# A helical minibinder on a methyltransferase DNA-binding domain

The surface covered by the binder combined helices and loops, with arginines and lysines set around a small nonpolar patch. It belonged to a methylated-DNA-[protein]-cysteine S-methyltransferase DNA binding domain-containing protein from Acidobacteriota. The binder, 85 residues long, laid two helices across it.

Target sequence: MQMRERIVAAIRKVPRGYVSTYGAIARAAGYPGAARQVVRTLHITAGLPWQRIVGAGGEIKLRGESAFEQRFRLESEGVTFRGRRVNMRVHEFKFATARKQPRSKNSAKTKRKLKRKANLESPAEGNPQQSQKPEARS

Starting binder: GKRLPDMTDRELADHFEARNDRAFRVHYSRFDRVAKGLARYGRETGASPAELEARYDAAFERNLRVFDPVEREFRAELERRARAQ

The predicted pose of the binder on its target:
């Protein structure tokens, strides 16, 4: 599986009402230290739940209208803030990186293609990296 | 502060996440300025949306270099740890 596909898969694992960081996504995708590739993937890939990816400590890194949009979308998902930062104690999604036999519990249960069956959740209309792009308008 | 080889894996991850976080701040701050400049360019020249997008993407890729020092140092430390095993 290509790096972008692994990064996309990791991003899509972050459920509604939760957030992750650029670095945590890179680690979960198997590319620790490749946080720049997460930024790039968010920039070039439409349809991702981009609002759920924040900086360390829950800081929104986008600027301008995109920052407002990210906060608005997160709040509509039930995410709470302390000032400009997401309340990470409550909302940070933790990938299973600490080994406590999580694989043996989940591997045999229901190997459903539920993500494809949940159909096209399109929660990320107006991708922020794409929406920051200037438009030729007067 | 604490030297990279003396950090636990968790401390190392936290350290580089903080370093990356600063690079993100610089990156997106620069892009706010780039986006505004490109919007003005588009109004002044009538550039197509496709041209503006291409210029924006090129600048985006160029500005990703702010992450280079952080990424290089982190990779070097991971390699050192792998060899020590």
């Amino acid at each position: 599986m290509q790096m972008r596909e692994r990064i996309v898969a990791a991003i899509r694992k972050v459920p509604r009402g939760y957030v992750s960081t650029y670095g945590a996504i890179a680690r979960a995708a198997g590319y620790p230290g490749a946080a720049r590739q997460v930024v790039r993937t968010l920039h070039i890939t439409a349809g991702l739940p981009w609002q759920r990816i924040v900086g360390a400590g829950g800081e929104i890194k986008l600027r301008g209208e995109s920052a407002f949009e990210q906060r608005f979308r997160l709040e509509s998902e039930g995410v709470t803030f302390r000032g400009r930062r997401v309340n990470m104690r409550v909302h940070e999604f933790k990938f299973a990186t600490a080994r406590k036999q999580p694989r043996s519990k989940n591997s045999a249960k229901t190997k459903r293609k539920l993500k494809r069956k949940a159909n096209l959740e399109s929660p990320a209309e107006g991708n922020p990296q794409q929406s920051q792009k200037p438009e030729a308008r007067s | 502060g604490k030297r990279l080889p003396d950090m636990t894996d968790r401390e190392l991850a936290d350290h580089f996440e903080a370093r990356n976080d600063r690079a993100f701040r610089v990156h997106y701050s620069r892009f706010d300025r780039v986006a505004k400049g490109l919007a003005r360019y588009g109004r002044e020249t009538g550039a197509s949306p496709a041209e503006l997008e291409a210029r924006y993407d090129a600048a985006f890729e160029r500005n990703l270099r702010v992450f280079d020092p952080v990424e290089r140092e982190f990779r070097a430390e991971l390699e050192r740890r792998a060899r020590a095993q």

All structures and binding effects described here came from computation rather than measurement. Each mutant was made from, and compared with, the best design up to that point, called the baseline. Mutations always refer to the binder.

## The target's 61–63 loop and the interface rim

Y28D was predicted to weaken binding greatly. On helix 1, Y28 had rested against target K61 and L62 and hydrogen-bonded to target Q129. The mutant could not be placed reliably, probably because a short, charged aspartate was a poor substitute for the ring's broad packing surface.

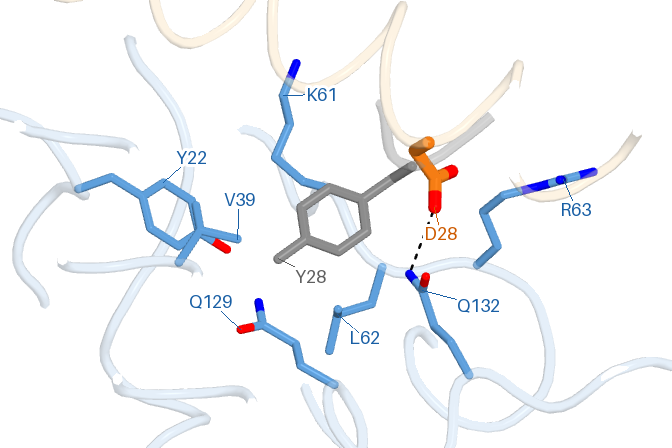
Y28D beside target K61, L62 and Q129, with the old side chain gray, the new one orange and target residues blue. Each close-up shows one of several predicted models, with close polar atoms joined by dashes; the text counts only contacts that most of the models share.

The double mutant D57T/F74L scored below the baseline. Threonine gave up the hydrogen bond from D57 to target H43, while leucine kept the phenylalanine's contact with target G33 but no longer reached P32. Either loss could have contributed.

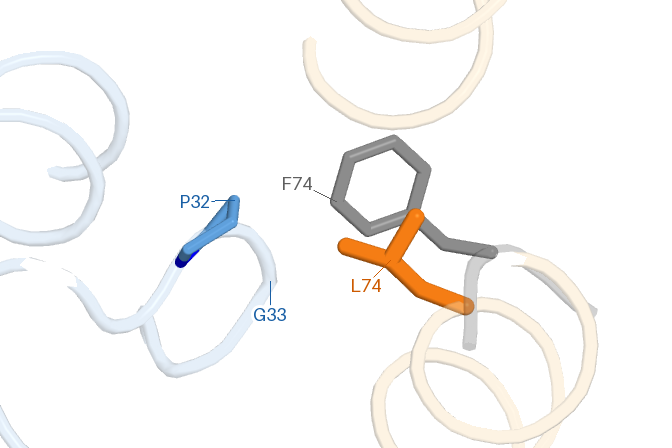
F74L beside target P32 and G33.

For F31M, the predicted effect was strongly positive, and this mutant became the baseline. F31 had made no persistent target contact, and methionine only grazed target Q132. Elsewhere, binder F67 gained contact with target V39, and binder F60 lost contact with target R40. These small changes did not readily explain so large a gain; the flexible methionine may have let the binder's helices settle better.

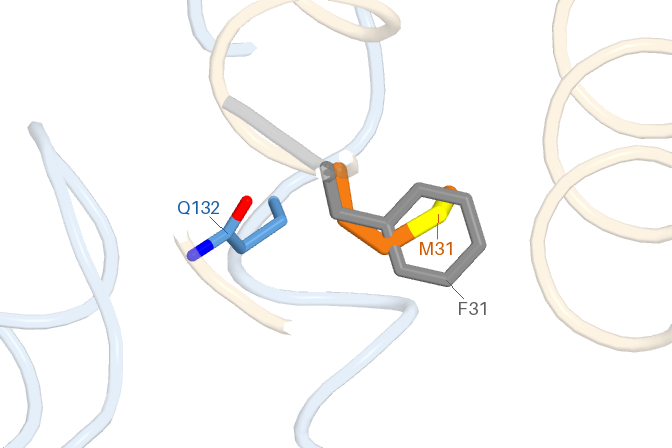
F31M near target Q132.

## The central helix and its flanks

Together, D32E and L64F scored far below the baseline. Both positions kept their target partners: R63 for the acid, and R36, V39 and R40 for the nonpolar residue. Binder F60 regained target R40, but binder Y56 and F67 lost target P134 and V39, respectively. The larger ring may have disturbed nearby packing, although its effect was not separated from that of D32E.

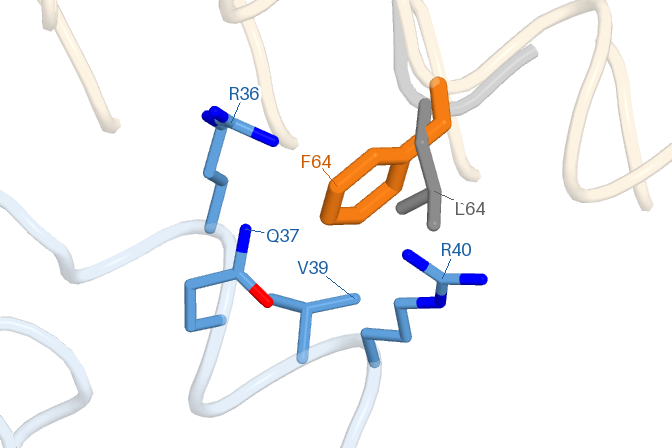
L64F among target R36, V39 and R40.

Combining R43W with D57L was predicted to weaken binding sharply. Binder position 43 had no lasting target contact with either side chain. Leucine at 57 lay against target H43 but could not hydrogen-bond to it, and binder Y28 gained contact with target Q132. The lost bond plausibly cost something, but any part played by tryptophan was not apparent from the contacts.

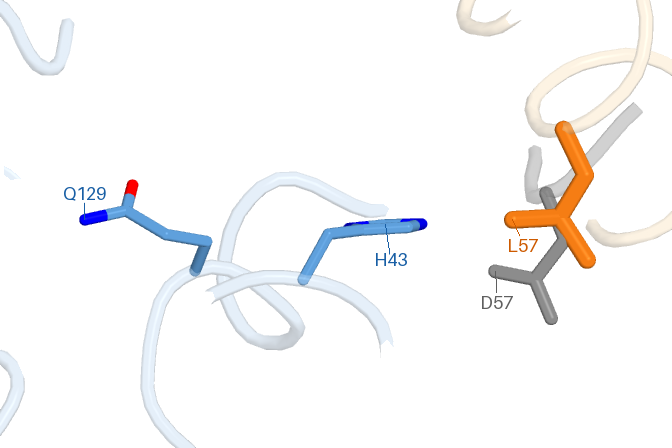
D57L near target H43 and Q129.

The predicted effect of E53Q with F74D was negative. E53 had formed a salt bridge with target K133, which the neutral glutamine only brushed. Aspartate at 74 abandoned the packing against target P32 and G33. The mutant thus gave up both a charge pair and a nonpolar contact, leaving their shares of the penalty unresolved.

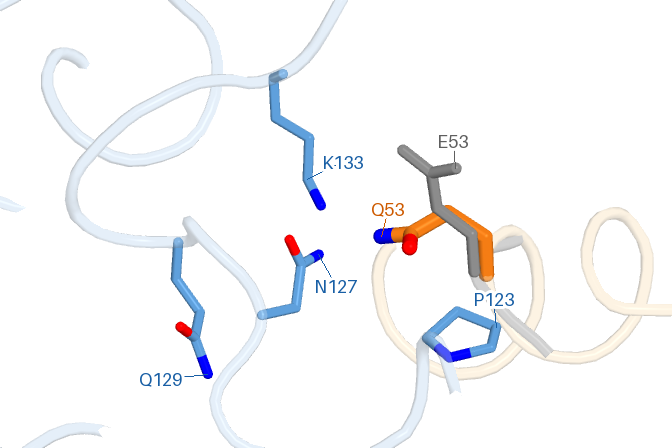
E53Q near target Q129 and K133.

E17D with F74R scored above the baseline, and both mutations were carried forward. Shortening the acid at 17 traded a hydrogen bond to target T21 and packing against target A56 for a salt bridge with target R27. Arginine at 74 stayed against target G33 and hydrogen-bonded to the backbone of P32, a role suited to its long stem and hydrogen-donating tip. Binder D21 also gained a backbone hydrogen bond with target K61, and binder F67 reached target A35. Neither mutation could be credited alone.

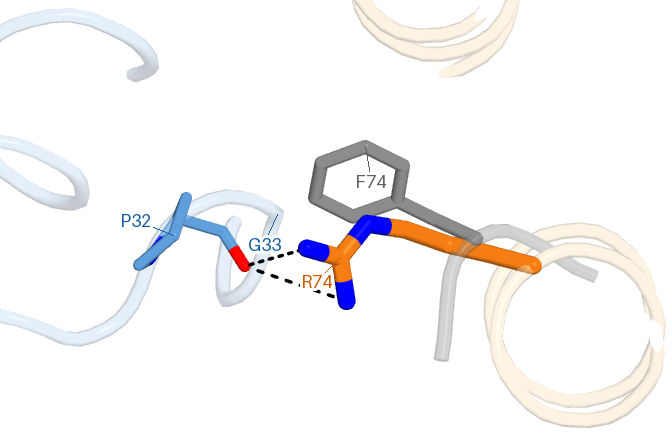
F74R beside target P32 and G33.

## Along target residues 33–43

F60Q was predicted to weaken binding severely. The phenylalanine had covered target V39 and H43, and no dependable bound arrangement emerged with glutamine. A polar amide was presumably a poor match for the valine's methyl groups and the histidine ring.

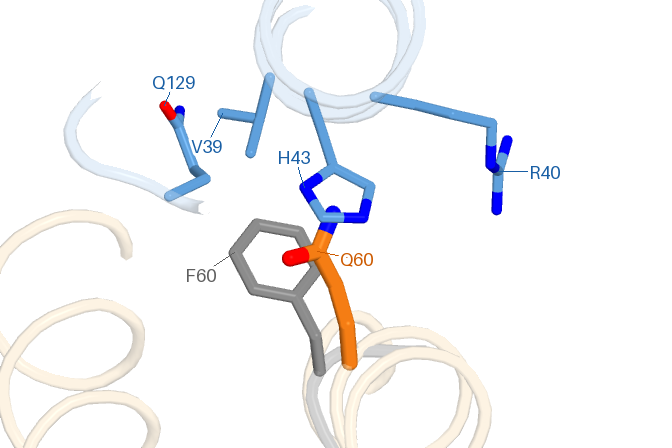
F60Q near target V39, R40 and H43.

The mutant carrying S29Y and E71Y scored far below the baseline. S29 had hydrogen-bonded to target R63, and E71 had lain against target R36 in a salt bridge. The new contacts were unknown because the binder's placement was uncertain, but tyrosine could not have supplied the negative charge that paired with R36.

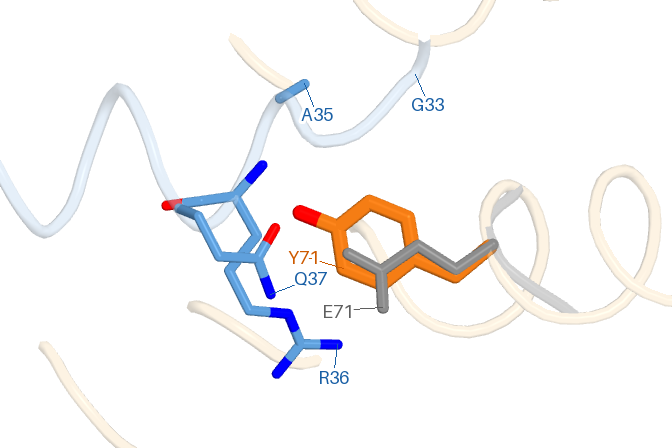
E71Y, laid onto the earlier design's pose, near target R36 and Q37.

For F60N with L64D, the predicted effect was strongly negative. Between them, F60 and L64 had covered target R36, V39, R40 and H43. With small polar replacements, the model found no convincing way to seat the binder. Even beside arginines, an acid did not rescue the design, suggesting that this stretch called for nonpolar packing.

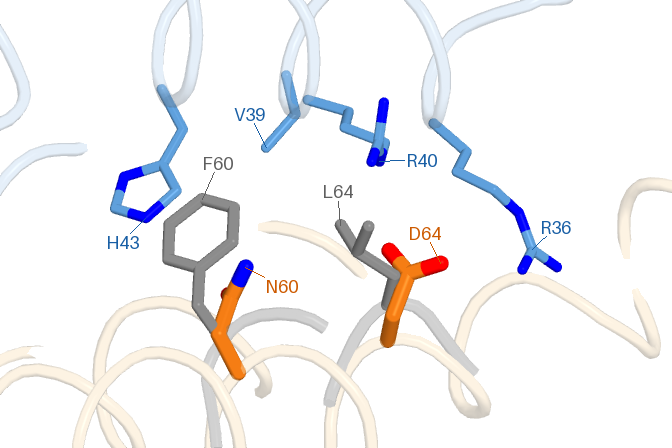
F60N and L64D, laid onto the earlier design's pose, opposite target R36, V39, R40 and H43.

On its own, E71N was predicted to weaken binding greatly. The shorter, neutral side chain lost the salt bridge and scarcely reached target R36. Binder L64 and F67 lost target V39 and A35, respectively, while binder N20 and R74 gained contacts with target G33 and A34. The charge pair may therefore have helped hold helix 2 in register.

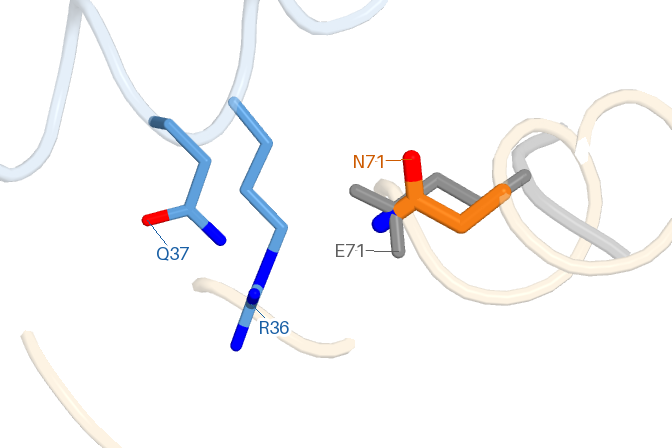
E71N beside target R36 and Q37.

N20L scored far below the baseline. Asparagine had fitted against target A35, whereas leucine, though more hydrophobic, made only glancing contact. A new hydrogen bond from binder E71 to the backbone of target R36 did not compensate. The site seemed to prefer a compact polar group, although the contacts only partly explained the size of the loss.

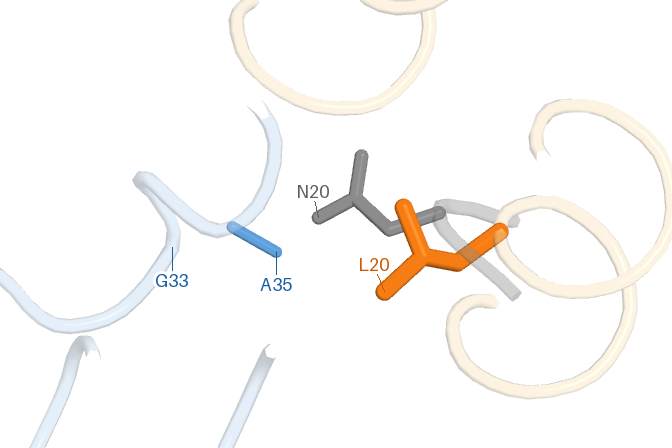
N20L near target G33 and A35.

Pairing D68N with E71Q had a large negative predicted effect. Both acids had formed salt bridges with target R36. Afterward, N68 still hydrogen-bonded to that arginine, while Q71 only skimmed it and neighboring Q37. Because these amides nearly preserved the acids' shapes, the result pointed to charge as the important property.

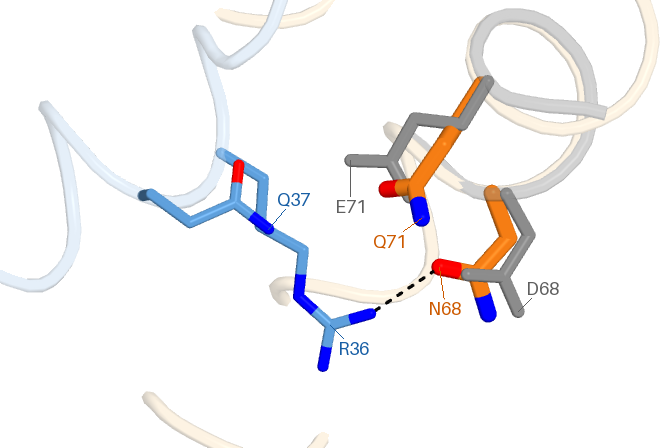
D68N and E71Q beside target R36 and Q37.

R62A scored about level with the baseline and was not retained. Neither arginine nor alanine at this binder position engaged the target steadily, consistent with a site that contributed little to recognition.

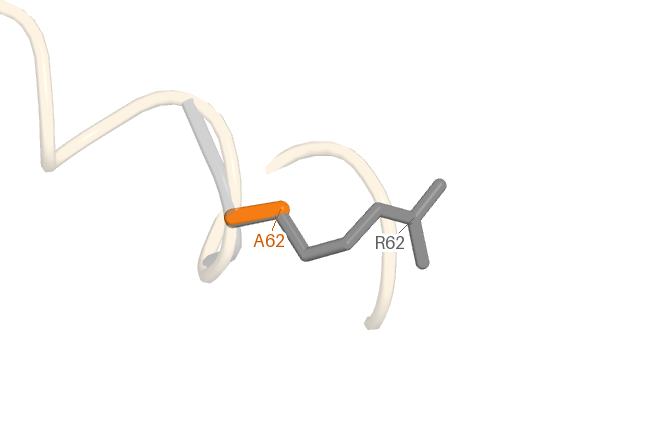
R62A, with no target residue close enough to be drawn.

The single mutation D57A was predicted to weaken binding. Alanine hardly touched target H43 and could not replace the hydrogen bond. Packing also receded farther along helix 2, where L64 lost target V39 and F67 lost target A35 and V39. This supported the inference that losing the H43 bond had also hurt the threonine and leucine mutants.

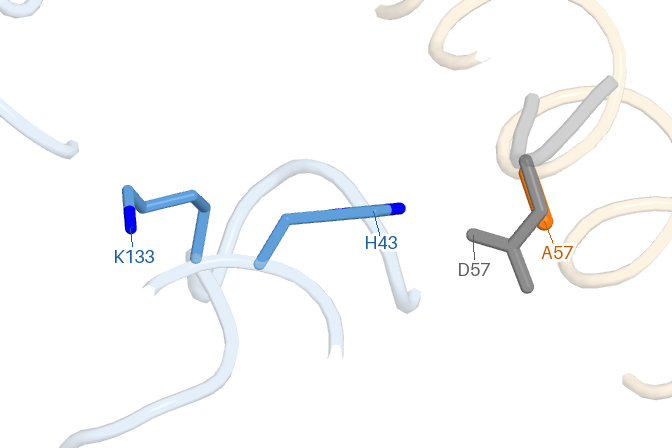
D57A near target H43 and K133.

## The helix 1 face and the target's tail

F24I with R25G was predicted to strengthen binding, and the pair entered the baseline. Isoleucine kept the ring's contacts with target Y22, V39 and K61, though not A35. Glycine removed a salt bridge with target E59, but also a positive charge close to target K61. The binder shifted: its N20 gained a hydrogen bond to the backbone of target G33, while its F67 and E71 lost packing against target V39 and R36, respectively. Relief of repulsion, a better fit at 24, or both could have accounted for the gain.

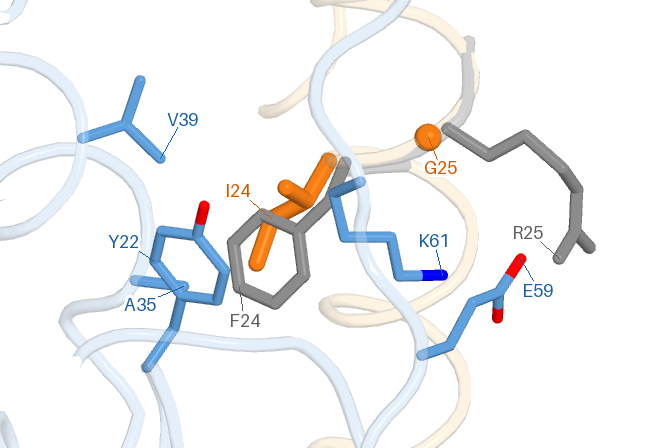
F24I and R25G among target Y22, A35, V39, E59 and K61.

The predicted effect of H27F with D57E was roughly neutral, and the baseline stood. Phenylalanine sat against target V39, which histidine had only grazed. Glutamate preserved the hydrogen bond to target H43, packed against it and added a salt bridge with target K133. However, binder F60 exchanged target V39 for R40, and binder Y56 and E61 lost packing against target H43 and R40, respectively. Gains and losses may have cancelled.

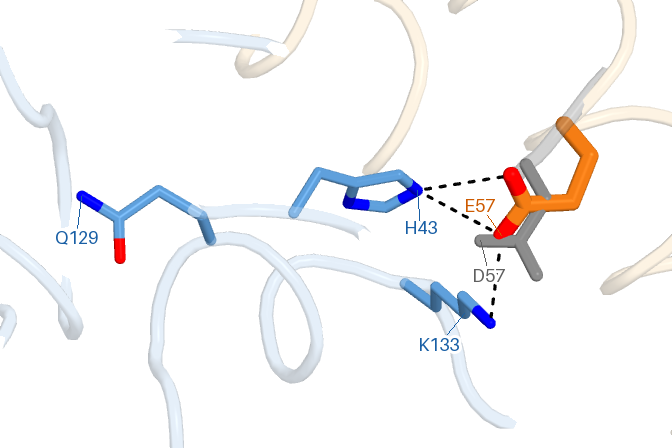
D57E near target H43 and K133.

S29W left predicted binding essentially unchanged and was not kept. Serine had by now only a marginal contact with target R63; tryptophan leaned on that arginine as the binder shifted. This tolerance of a large ring suggested that E71Y had been the more damaging partner of S29Y, although the baselines differed.

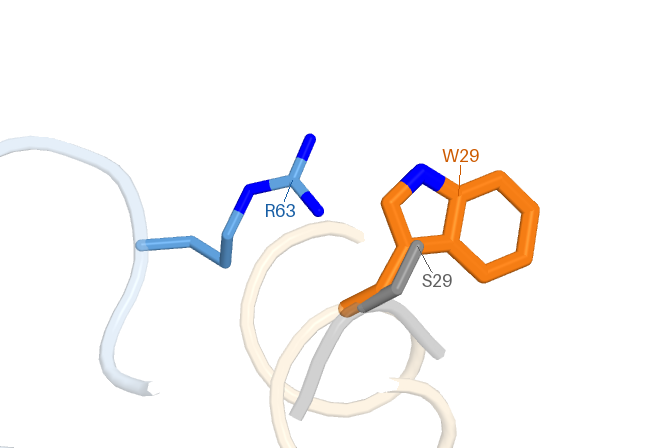
S29W beside target R63.

E44R with E53R scored about the same as the baseline, which was retained. Binder position 44 made no stable target contact before or after. Arginine at 53 lost the packing and salt bridge with target K133, and the binder's position changed. That bridge appeared dispensable, making F74D the likelier cause of the earlier E53Q/F74D loss.

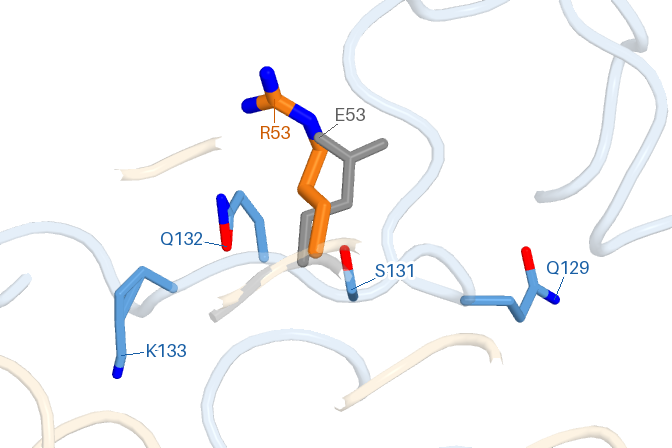
E53R near target Q132 and K133.

## The assembled interface

The best design overall was the baseline established by F24I/R25G, which also carried F31M, E17D and F74R. It scored far above the starting binder, and its interface was predicted with confidence.

Final binder: GKRLPDMTDRELADHFDARNDRAIGVHYSRMDRVAKGLARYGRETGASPAELEARYDAAFERNLRVFDPVERERRAELERRARAQ

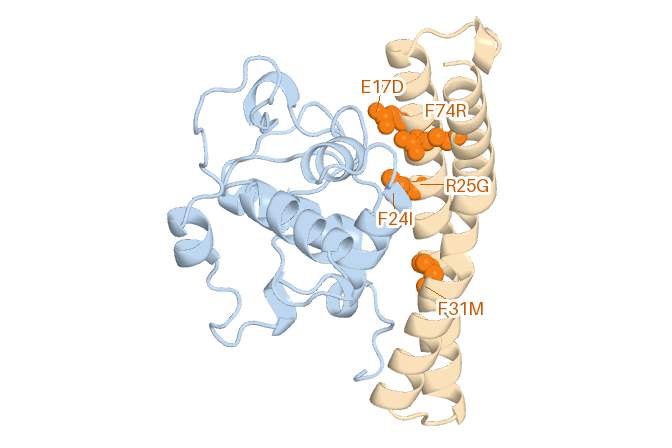
The final complex, with the target pale blue, the binder pale orange and side chains that differ from the start shown as orange spheres.

The predictions favored a nonpolar center. On binder helix 1, I24 and the aromatic Y28 covered target Y22, V39, K61 and L62. On helix 2, F60 and L64 lay along the target helix from R36 to H43. Mutants with polar replacements at 28, 60 or 64 fared badly, as did the one that included a bulkier ring at 64. At 31, methionine was preferred to phenylalanine despite little direct contact.

Around that center, the predictions favored specific polar partners: binder acids at 68 and especially 71 for target R36, an aspartate or glutamate at 57 for target H43, and asparagine over leucine at 20. Binder D21 and E61 also paired with target K61 and R40, but were never varied. With the caution due to paired mutations, the preferred design had aspartate at 17 facing target R27, arginine at 74 reaching the backbone of target P32, and no positive charge at 25 beside target K61. Binder positions 29, 44, 53 and 62 appeared more tolerant. The changes to avoid, by these predictions, were making the center polar, neutralizing the acids around target R36 and giving up the hydrogen bond to target H43.